Fitting a helical minibinder to a DUF4365 domain

A tryptophan on a surface loop is the most distinctive residue of this site on a DUF4365 domain-containing protein from Pseudonocardiaceae. The binder is a 66-residue minibinder, two helices joined by a loop. All structures and binding outcomes here come from computation, and none has been measured.

Target sequence: MLDPNNHRGSFGEAYVRVLAAAAGLTVYKDELDRDGIDLGVRMPAPGPGFARAVEMQIKTTASPSWGAGCLTFRGLDRKSFNRLAGDRFQVARYLVVVVVPRDTDRFSDMFTSGLLLRTIGYVTSLRDRTLFADEQGRAGTTVRLPLANVLTPDSLRRLVELDPVVAR

Starting binder: MTKLEELRLQEKETAKAQEQGFKNLKEAEEKYGEDSEEYDKAFQNLVNLAYKYSAIKKEAEEEAAQ

A model of the two together, with the target as the first chain:
Amino acid sequence: MLDPNNHRGSFGEAYVRVLAAAAGLTVYKDELDRDGIDLGVRMPAPGPGFARAVEMQIKTTASPSWGAGCLTFRGLDRKSFNRLAGDRFQVARYLVVVVVPRDTDRFSDMFTSGLLLRTIGYVTSLRDRTLFADEQGRAGTTVRLPLANVLTPDSLRRLVELDPVVAR
Amino acid sequence: MTKLEELRLQEKETAKAQEQGFKNLKEAEEKYGEDSEEYDKAFQNLVNLAYKYSAIKKEAEEEAAQ
């Protein structure tokens, strides 16, 4: 049995992969391991129009904190924060936080109508944030994800198709 | 009212409902616990509000771009 942290992380990534599949998008991973990014999502080729992609770091929380219209997430270390921050990437980068139950047995349920995956993912850009000069510092980060920034198959497709600045 | 004005009003209404859903979830956790039916219902309601707000905001952005 996976330990609880690995179990939540594995489920969170799978959650986003299901959304990408439902949206008809392709995922990639191998080259991102060197950049500290969990998952890339892109339009499949070929087709008319843009072949765009986004890159994501995926975190989970079983202890969400909400306030002022945002989810507050504090589990991102400075190195990981700097891999997402600033307006300096050709492929737009996002933080995804998937809220999950504390009880891993509640991650999913099977109904006659289908498979339920609990519960909801939020997404935000850090392009307007300043990088930490000292990545070795021990102080953590705080990221606020607007509650309107729900990750669905449709919103994921729109992130891939649209200007990342609009998604802030 | 224009369509855009109606959507902006709905955004405000949905944002207020989402904030109340936030409070309801925290109250359910405190009173009944996270593994209760009451918490699960409050959590599902917050999820539904988040999807509704996201959809309304998307529609308003599309309308404003016309």
């Amino acid at each position: 049995m996976l330990d609880p942290n690995n179990h939540r992380g594995s489920f969170g990534e799978a959650y986003v992969r299901v959304l990408a599949a439902a949206a008809g998008l392709t995922v990639y991973k191998d080259e991102l391991d060197r950049d500290g990014i969990d998952l890339g999502v892109r339009m499949p080729a070929p087709g008319p129009g843009f072949a765009r992609a986004v890159e994501m770091q995926i975190k989970t929380t079983a202890s969400p904190s909400w306030g002022a219209g945002c989810l507050t997430f504090r589990g991102l270390d400075r190195k990981s924060f700097n891999r997402l921050a600033g307006d300096r990437f050709q492929v737009a980068r996002y933080l995804v936080v998937v809220v999950v139950p504390r009880d891993t047995d509640r991650f999913s349920d099977m109904f006659t109508s289908g498979l339920l995956l609990r519960t909801i993912g939020y997404v935000t850009s850090l392009r307007d944030r300043t990088l930490f000069a000292d990545e070795q510092g021990r102080a953590g980060t705080t990221v606020r994800l607007p509650l309107a920034n729900v990750l669905t198959p449709d919103s994921l497709r729109r992130l891939v198709e649209l200007d990342p600045v609009v998604a802030r | 009212m224009t369509k855009l004005e109606e959507l902006r009003l709905q955004e405000k209404e949905t944002a207020k409902a989402q904030e109340q859903g936030f409070k309801n979830l925290k109250e359910a956790e405190e009173k009944y616990g996270e593994d209760s039916e009451e918490y699960d219902k409050a959590f599902q309601n917050l999820v539904n509000l988040a999807y509704k707000y996201s959809a309304i905001k998307k529609e308003a952005e599309e309308e404003a771009a016309q």

Each trial mutates the best binder so far, which I call the parent, and is compared with it.

Trial 1. E62R reverses a charge near the end of the binder's second helix, where Glu62 forms a salt bridge with target Arg158. The predicted effect on binding is neutral, and the parent stays. Arg62 finds no lasting partner, while binder Tyr53 gains a hydrogen bond to the backbone of target Ala148. The original salt bridge appears dispensable.

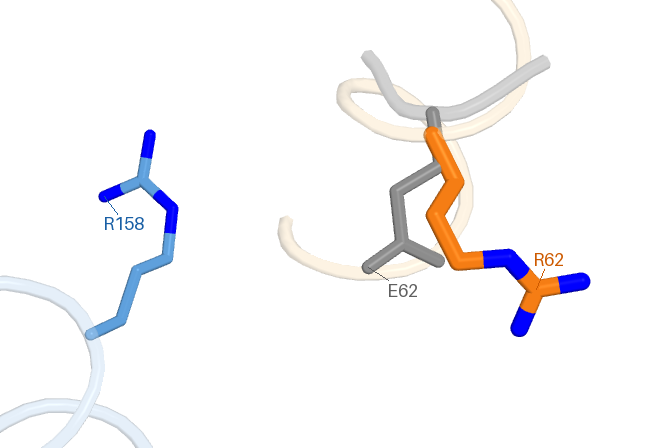
E62R beside target Arg158, with the old side chain gray, the new one orange and target residues blue. In every panel, a dashed line is a polar contact in that particular model; the discussion ignores those that don't recur across predictions.

Trial 2. K58D changes a second-helix lysine that pairs with target Asp154 and lies against Arg158. My guess from the prediction is that binding is essentially unchanged, so the mutation is not kept. Asp58 pairs with Arg158 instead. With both charges on offer, the target can probably accommodate either sign here.

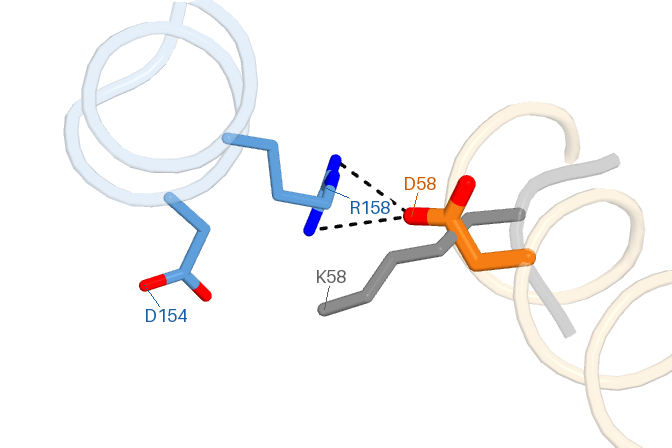
K58D with target Asp154 and Arg158.

Trial 3. Y53R/S54Q alters neighbors on the second helix, Tyr53 resting on target Ala148 and Ser54 on Val150. The model suggests that affinity ends up lower than the parent's, and both mutations are dropped. The variant cannot be placed reliably on the target. A charge beside alanine or a longer side chain against valine could be responsible, but this trial cannot separate them.

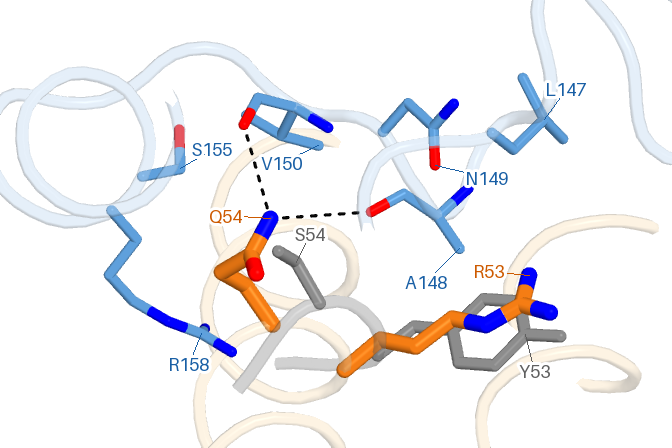
Y53R/S54Q with target Leu147, Ala148, Asn149, Val150, Ser155 and Arg158.

Trial 4. L25F enlarges a first-helix leucine that has no persistent contact with the target. If you make this mutation, predicted binding stays put, and so does the parent. Phe25 does reach target Trp66, but an added contact evidently need not improve the interface as a whole.

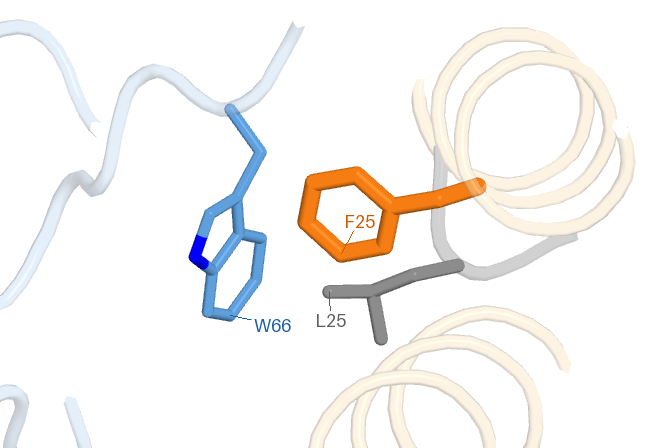
L25F with target Trp66.

Trial 5. D40K reverses the charge of Asp40, early in the second helix, which bridges target Arg106 and Arg118. The computed effect on binding is detrimental, and Asp40 stays. No dependable binding mode emerges. The likely reason is that lysine gives up the salt bridges and brings a positive charge to an already positive patch.

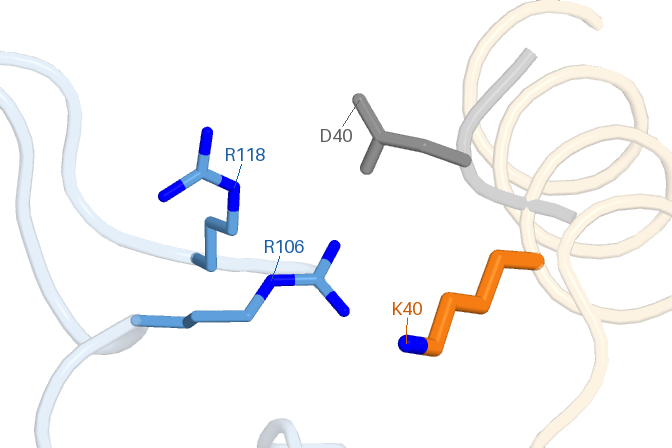
D40K with target Arg106 and Arg118.

Trial 6. D40L/Y53R replaces that same arginine-bound aspartate along with the tyrosine on target Ala148. I expect from the calculation that the pair weakens binding, and it is discarded. Again the binder's position is uncertain. Leucine cannot form salt bridges, which fits a need for an acid at 40, but Arg53 could equally account for the loss.

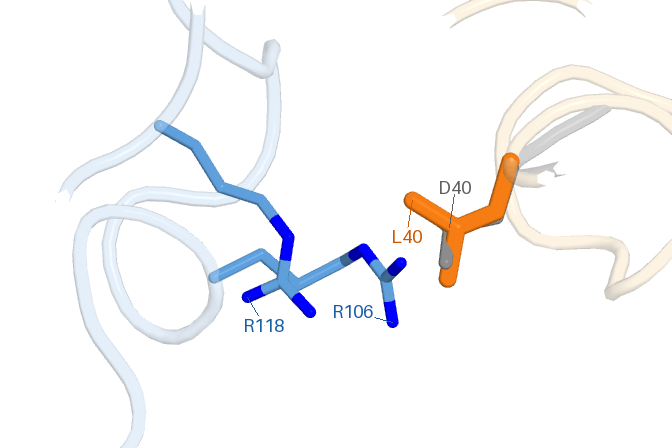
D40L near target Arg106 and Arg118, with the variant overlaid on the parent's pose.

Trial 7. K26M/Y53L changes Lys26, a first-helix residue with no regular target partner, and Tyr53, which lies on target Ala148. The model suggests a much higher affinity, and this becomes the parent. Met26 settles against target Pro64 and Trp66, binder Phe22 also reaches Pro64, and Leu53 covers target Leu147 as well as Ala148. Both mutations put flexible or compact nonpolar side chains on nonpolar loop surfaces, a plausible source of the gain, though I cannot credit either alone.

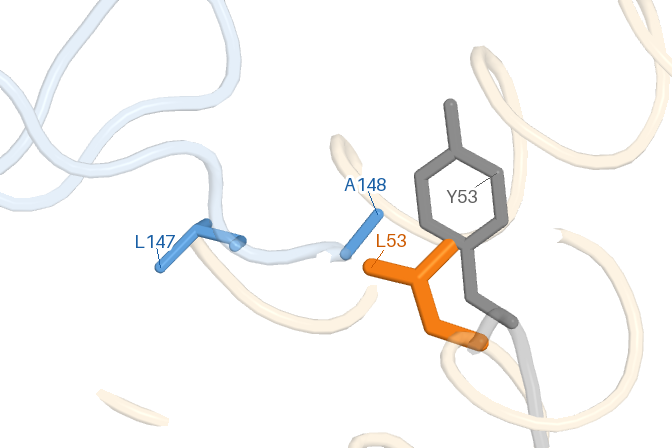
Y53L with target Leu147 and Ala148.

Trial 8. L53R replaces the new leucine lying across target Leu147 and Ala148. Make this mutation and predicted binding drops sharply, so Leu53 stays. The model no longer settles on a docking arrangement. These target side chains offer nothing to balance a charge, and with arginine now tested alone, it looks a likely contributor to the losses in trials 3 and 6.

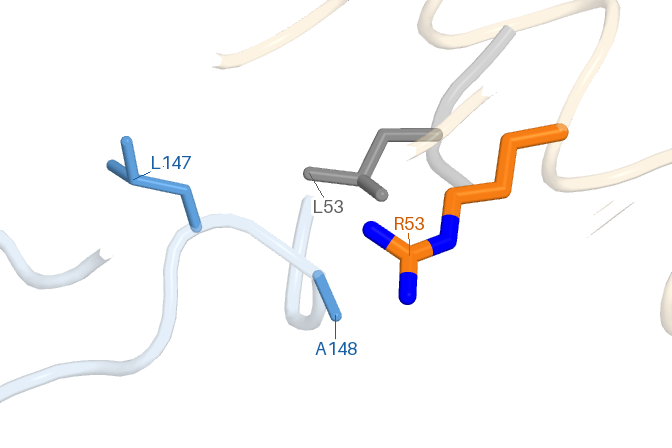
L53R with target Leu147 and Ala148.

Trial 9. E19K reverses a first-helix glutamate that, in the parent, lies against target Trp66 and Leu147 and hydrogen bonds to the backbone of Gly69. The predicted effect on binding is strongly detrimental, and the parent is retained. The variant has no trustworthy placement. A carboxylate can accept hydrogen bonds from backbone amides and lysine cannot, so I suspect an anchor to this loop is lost.

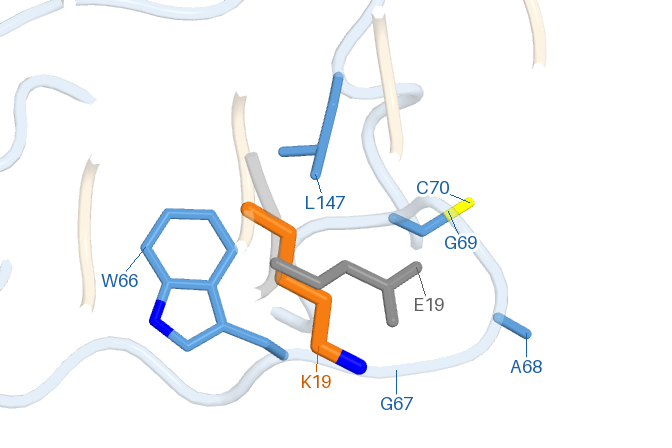
E19K with target Trp66, Gly67, Ala68, Gly69, Cys70 and Leu147.

Trial 10. K57L changes a second-helix lysine that rests on target Ala148 and hydrogen bonds to Asn149. My reading of the prediction is that binding weakens greatly, so Lys57 stays. The complex becomes too uncertain to describe. Lysine offers a nonpolar stem with a polar tip, and leucine, shorter and branched, presumably fails to do both jobs.

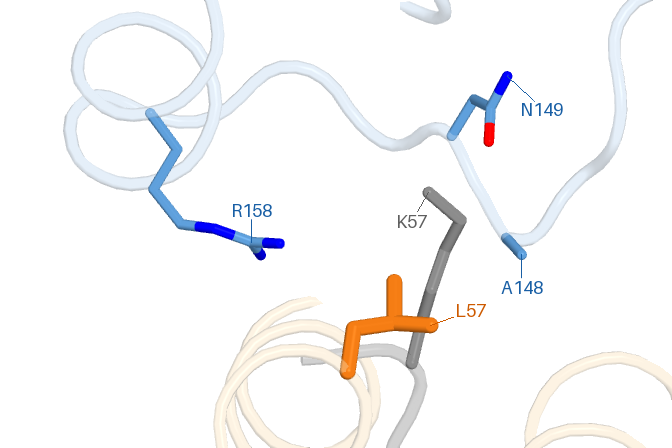
K57L with target Ala148, Asn149 and Arg158.

Trial 11. Y51L shrinks a second-helix tyrosine that sits against target Val150 and Thr152. The model puts affinity far higher than before, and the variant becomes the parent. Leu51 only grazes Thr152, and binder Ala50 slips from firm contact with target Ile120. The contacts do not explain the gain; perhaps removing the ring lets the helix seat more comfortably.

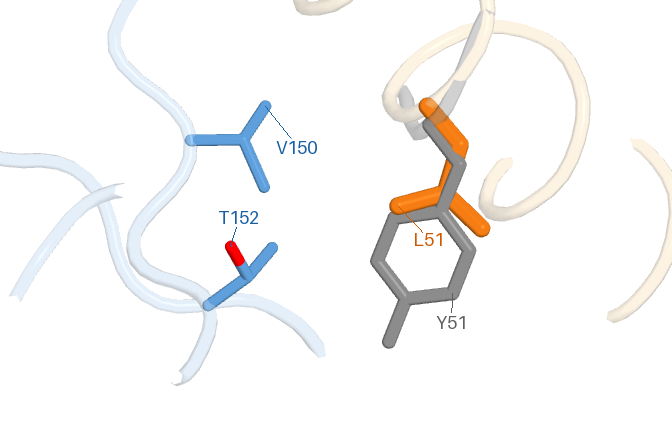
Y51L with target Val150 and Thr152.

Trial 12. L53F puts an aromatic ring where Leu53 meets target Leu147 and Ala148. With this mutation, computed binding goes down steeply, and the leucine is kept. Phe53 touches the same residues, so the contacts alone give no reason. Shape may matter, with a broad, rigid ring fitting poorly, which would also be consistent with the gain that accompanied removing Tyr53.

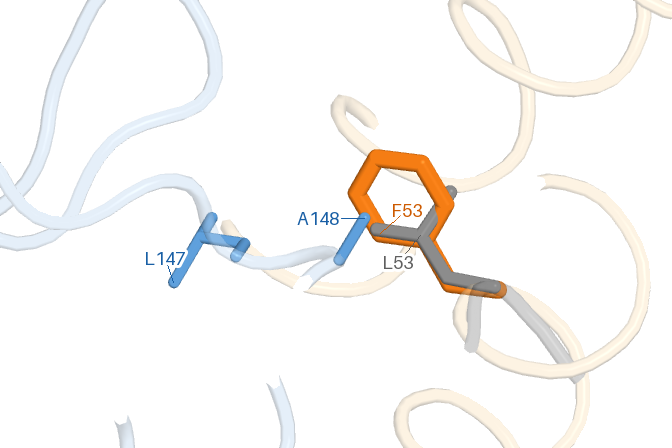
L53F with target Leu147 and Ala148.

Trial 13. F43L trims a second-helix phenylalanine that in the parent touches target Leu116, Arg118 and Thr119. The predicted effect on binding is favorable, and this is the new parent. Leu43 keeps Arg118 and Thr119 but lets go of Leu116, while binder Phe22 trades target Leu147 for Leu71. I infer that the smaller side chain allows a small, useful adjustment across the interface.

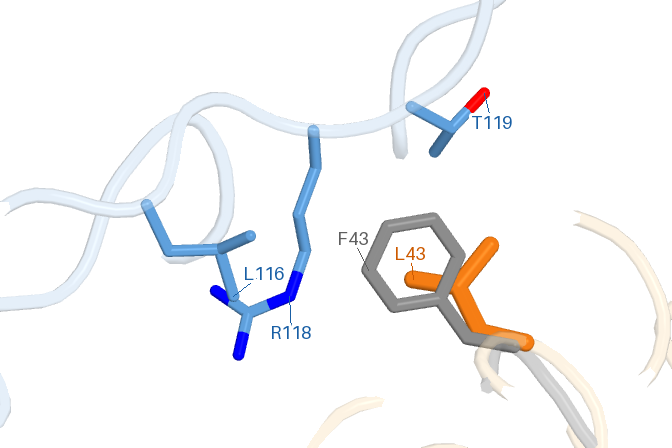
F43L with target Leu116, Arg118 and Thr119.

Trial 14. Q18F replaces a first-helix glutamine that hydrogen bonds to target Tyr122 and the backbone of Leu147, and also leans on Leu147. Going by the model, my guess is that binding weakens severely, so Gln18 stays. Phe18 touches target Trp66, Ile120 and Leu147, and binder Ala50 regains Ile120, but the hydrogen bonds are gone. Binder Glu19 also loses Trp66, and Phe22 loses target Leu71 and Val99. The ring probably displaces its neighbors while leaving polar groups unpaired.

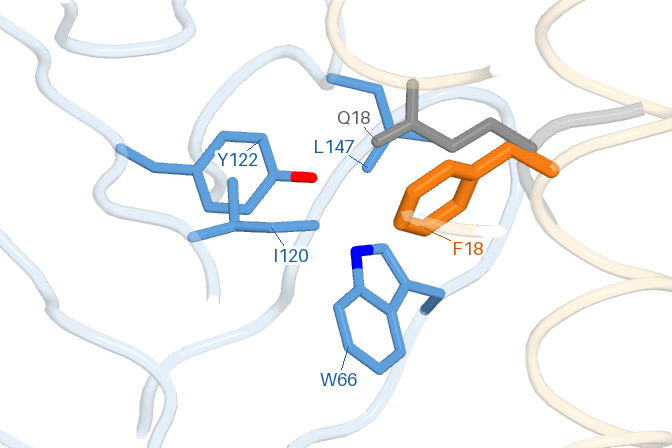
Q18F with target Trp66, Ile120, Tyr122 and Leu147.

Trial 15. E29K/L46Q changes first-helix Glu29, salt-bridged to target Arg102, and second-helix Leu46, which lies on target Ile120. The model suggests a far lower affinity, and neither mutation is carried forward. No convincing complex is predicted. Lysine would face a like charge and glutamine a nonpolar surface, so either or both may be at fault.

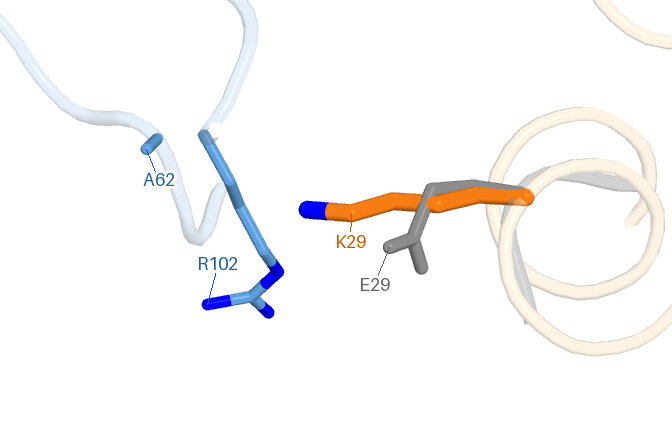
E29K near target Ala62 and Arg102, with the variant overlaid on the parent's pose.

Trial 16. A50V enlarges a second-helix alanine that only brushes target Ile120, Tyr122 and Val150. If you make it, predicted binding falls a long way, and Ala50 stays. Val50 presses on Ile120 and Val150, but binder Gln18 loses its hydrogen bond to the target Leu147 backbone, Phe22 leaves target Leu71, and Ser54 leaves Val150. The branched side chain seems to act as a wedge.

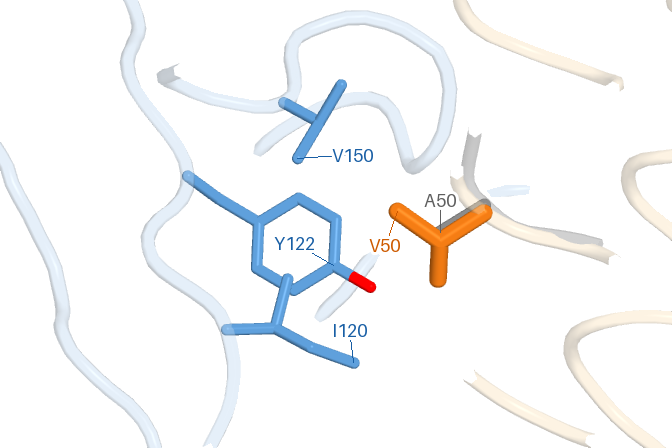
A50V with target Ile120, Tyr122 and Val150.

The best design overall is that of trial 13, carrying K26M/F43L/Y51L/Y53L. It is predicted to bind far better than the starting binder, and its interface is modelled with confidence.

Final binder: MTKLEELRLQEKETAKAQEQGFKNLMEAEEKYGEDSEEYDKALQNLVNLALKLSAIKKEAEEEAAQ

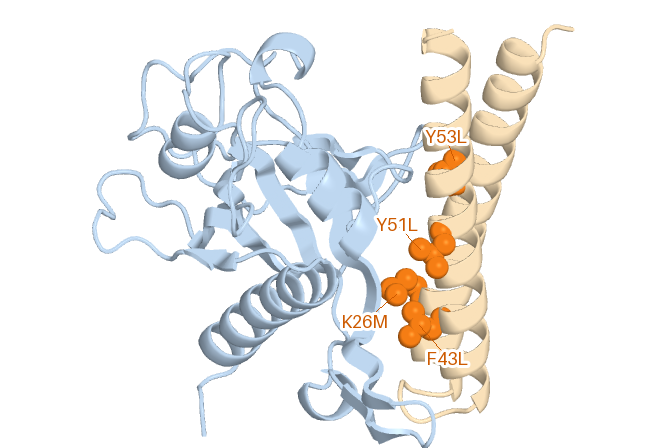
The final complex, with the target pale blue, the binder pale orange and side chains that differ from the start as orange spheres.

For this target, the predictions favor a nonpolar interface of moderate bulk, held by well-placed polar groups. On the binder's first helix, Phe22 and Met26 cover target Pro64 and Trp66, with Phe22 also reaching Leu71, Val99 and Tyr122. Beside them, keep the hydrogen bonders: Gln18 for target Tyr122 and the Leu147 backbone, and Glu19 for the backbone of target Ala68 and Gly69.

On the second helix, the predictions favor leucine over the aromatics tried at 43, 51 and 53, a small residue at 50, and Lys57 reaching target Asn149. Binder Leu46 and Val47 cover target Ile120, though neither was tested alone. The basic patch of target Arg102, Arg106 and Arg118 is met by binder Glu29, Glu34, Asp35 and Asp40, and the evidence for needing an acid is most direct at 40. Charge at binder positions 58 and 62 appears to matter little.

Avoid positive charge at binder positions 19, 40 and 53, nonpolar replacements for the hydrogen bonders at 18 and 57, and extra bulk at 50. In these predictions, an added contact is a poor bargain when it unseats the neighbors.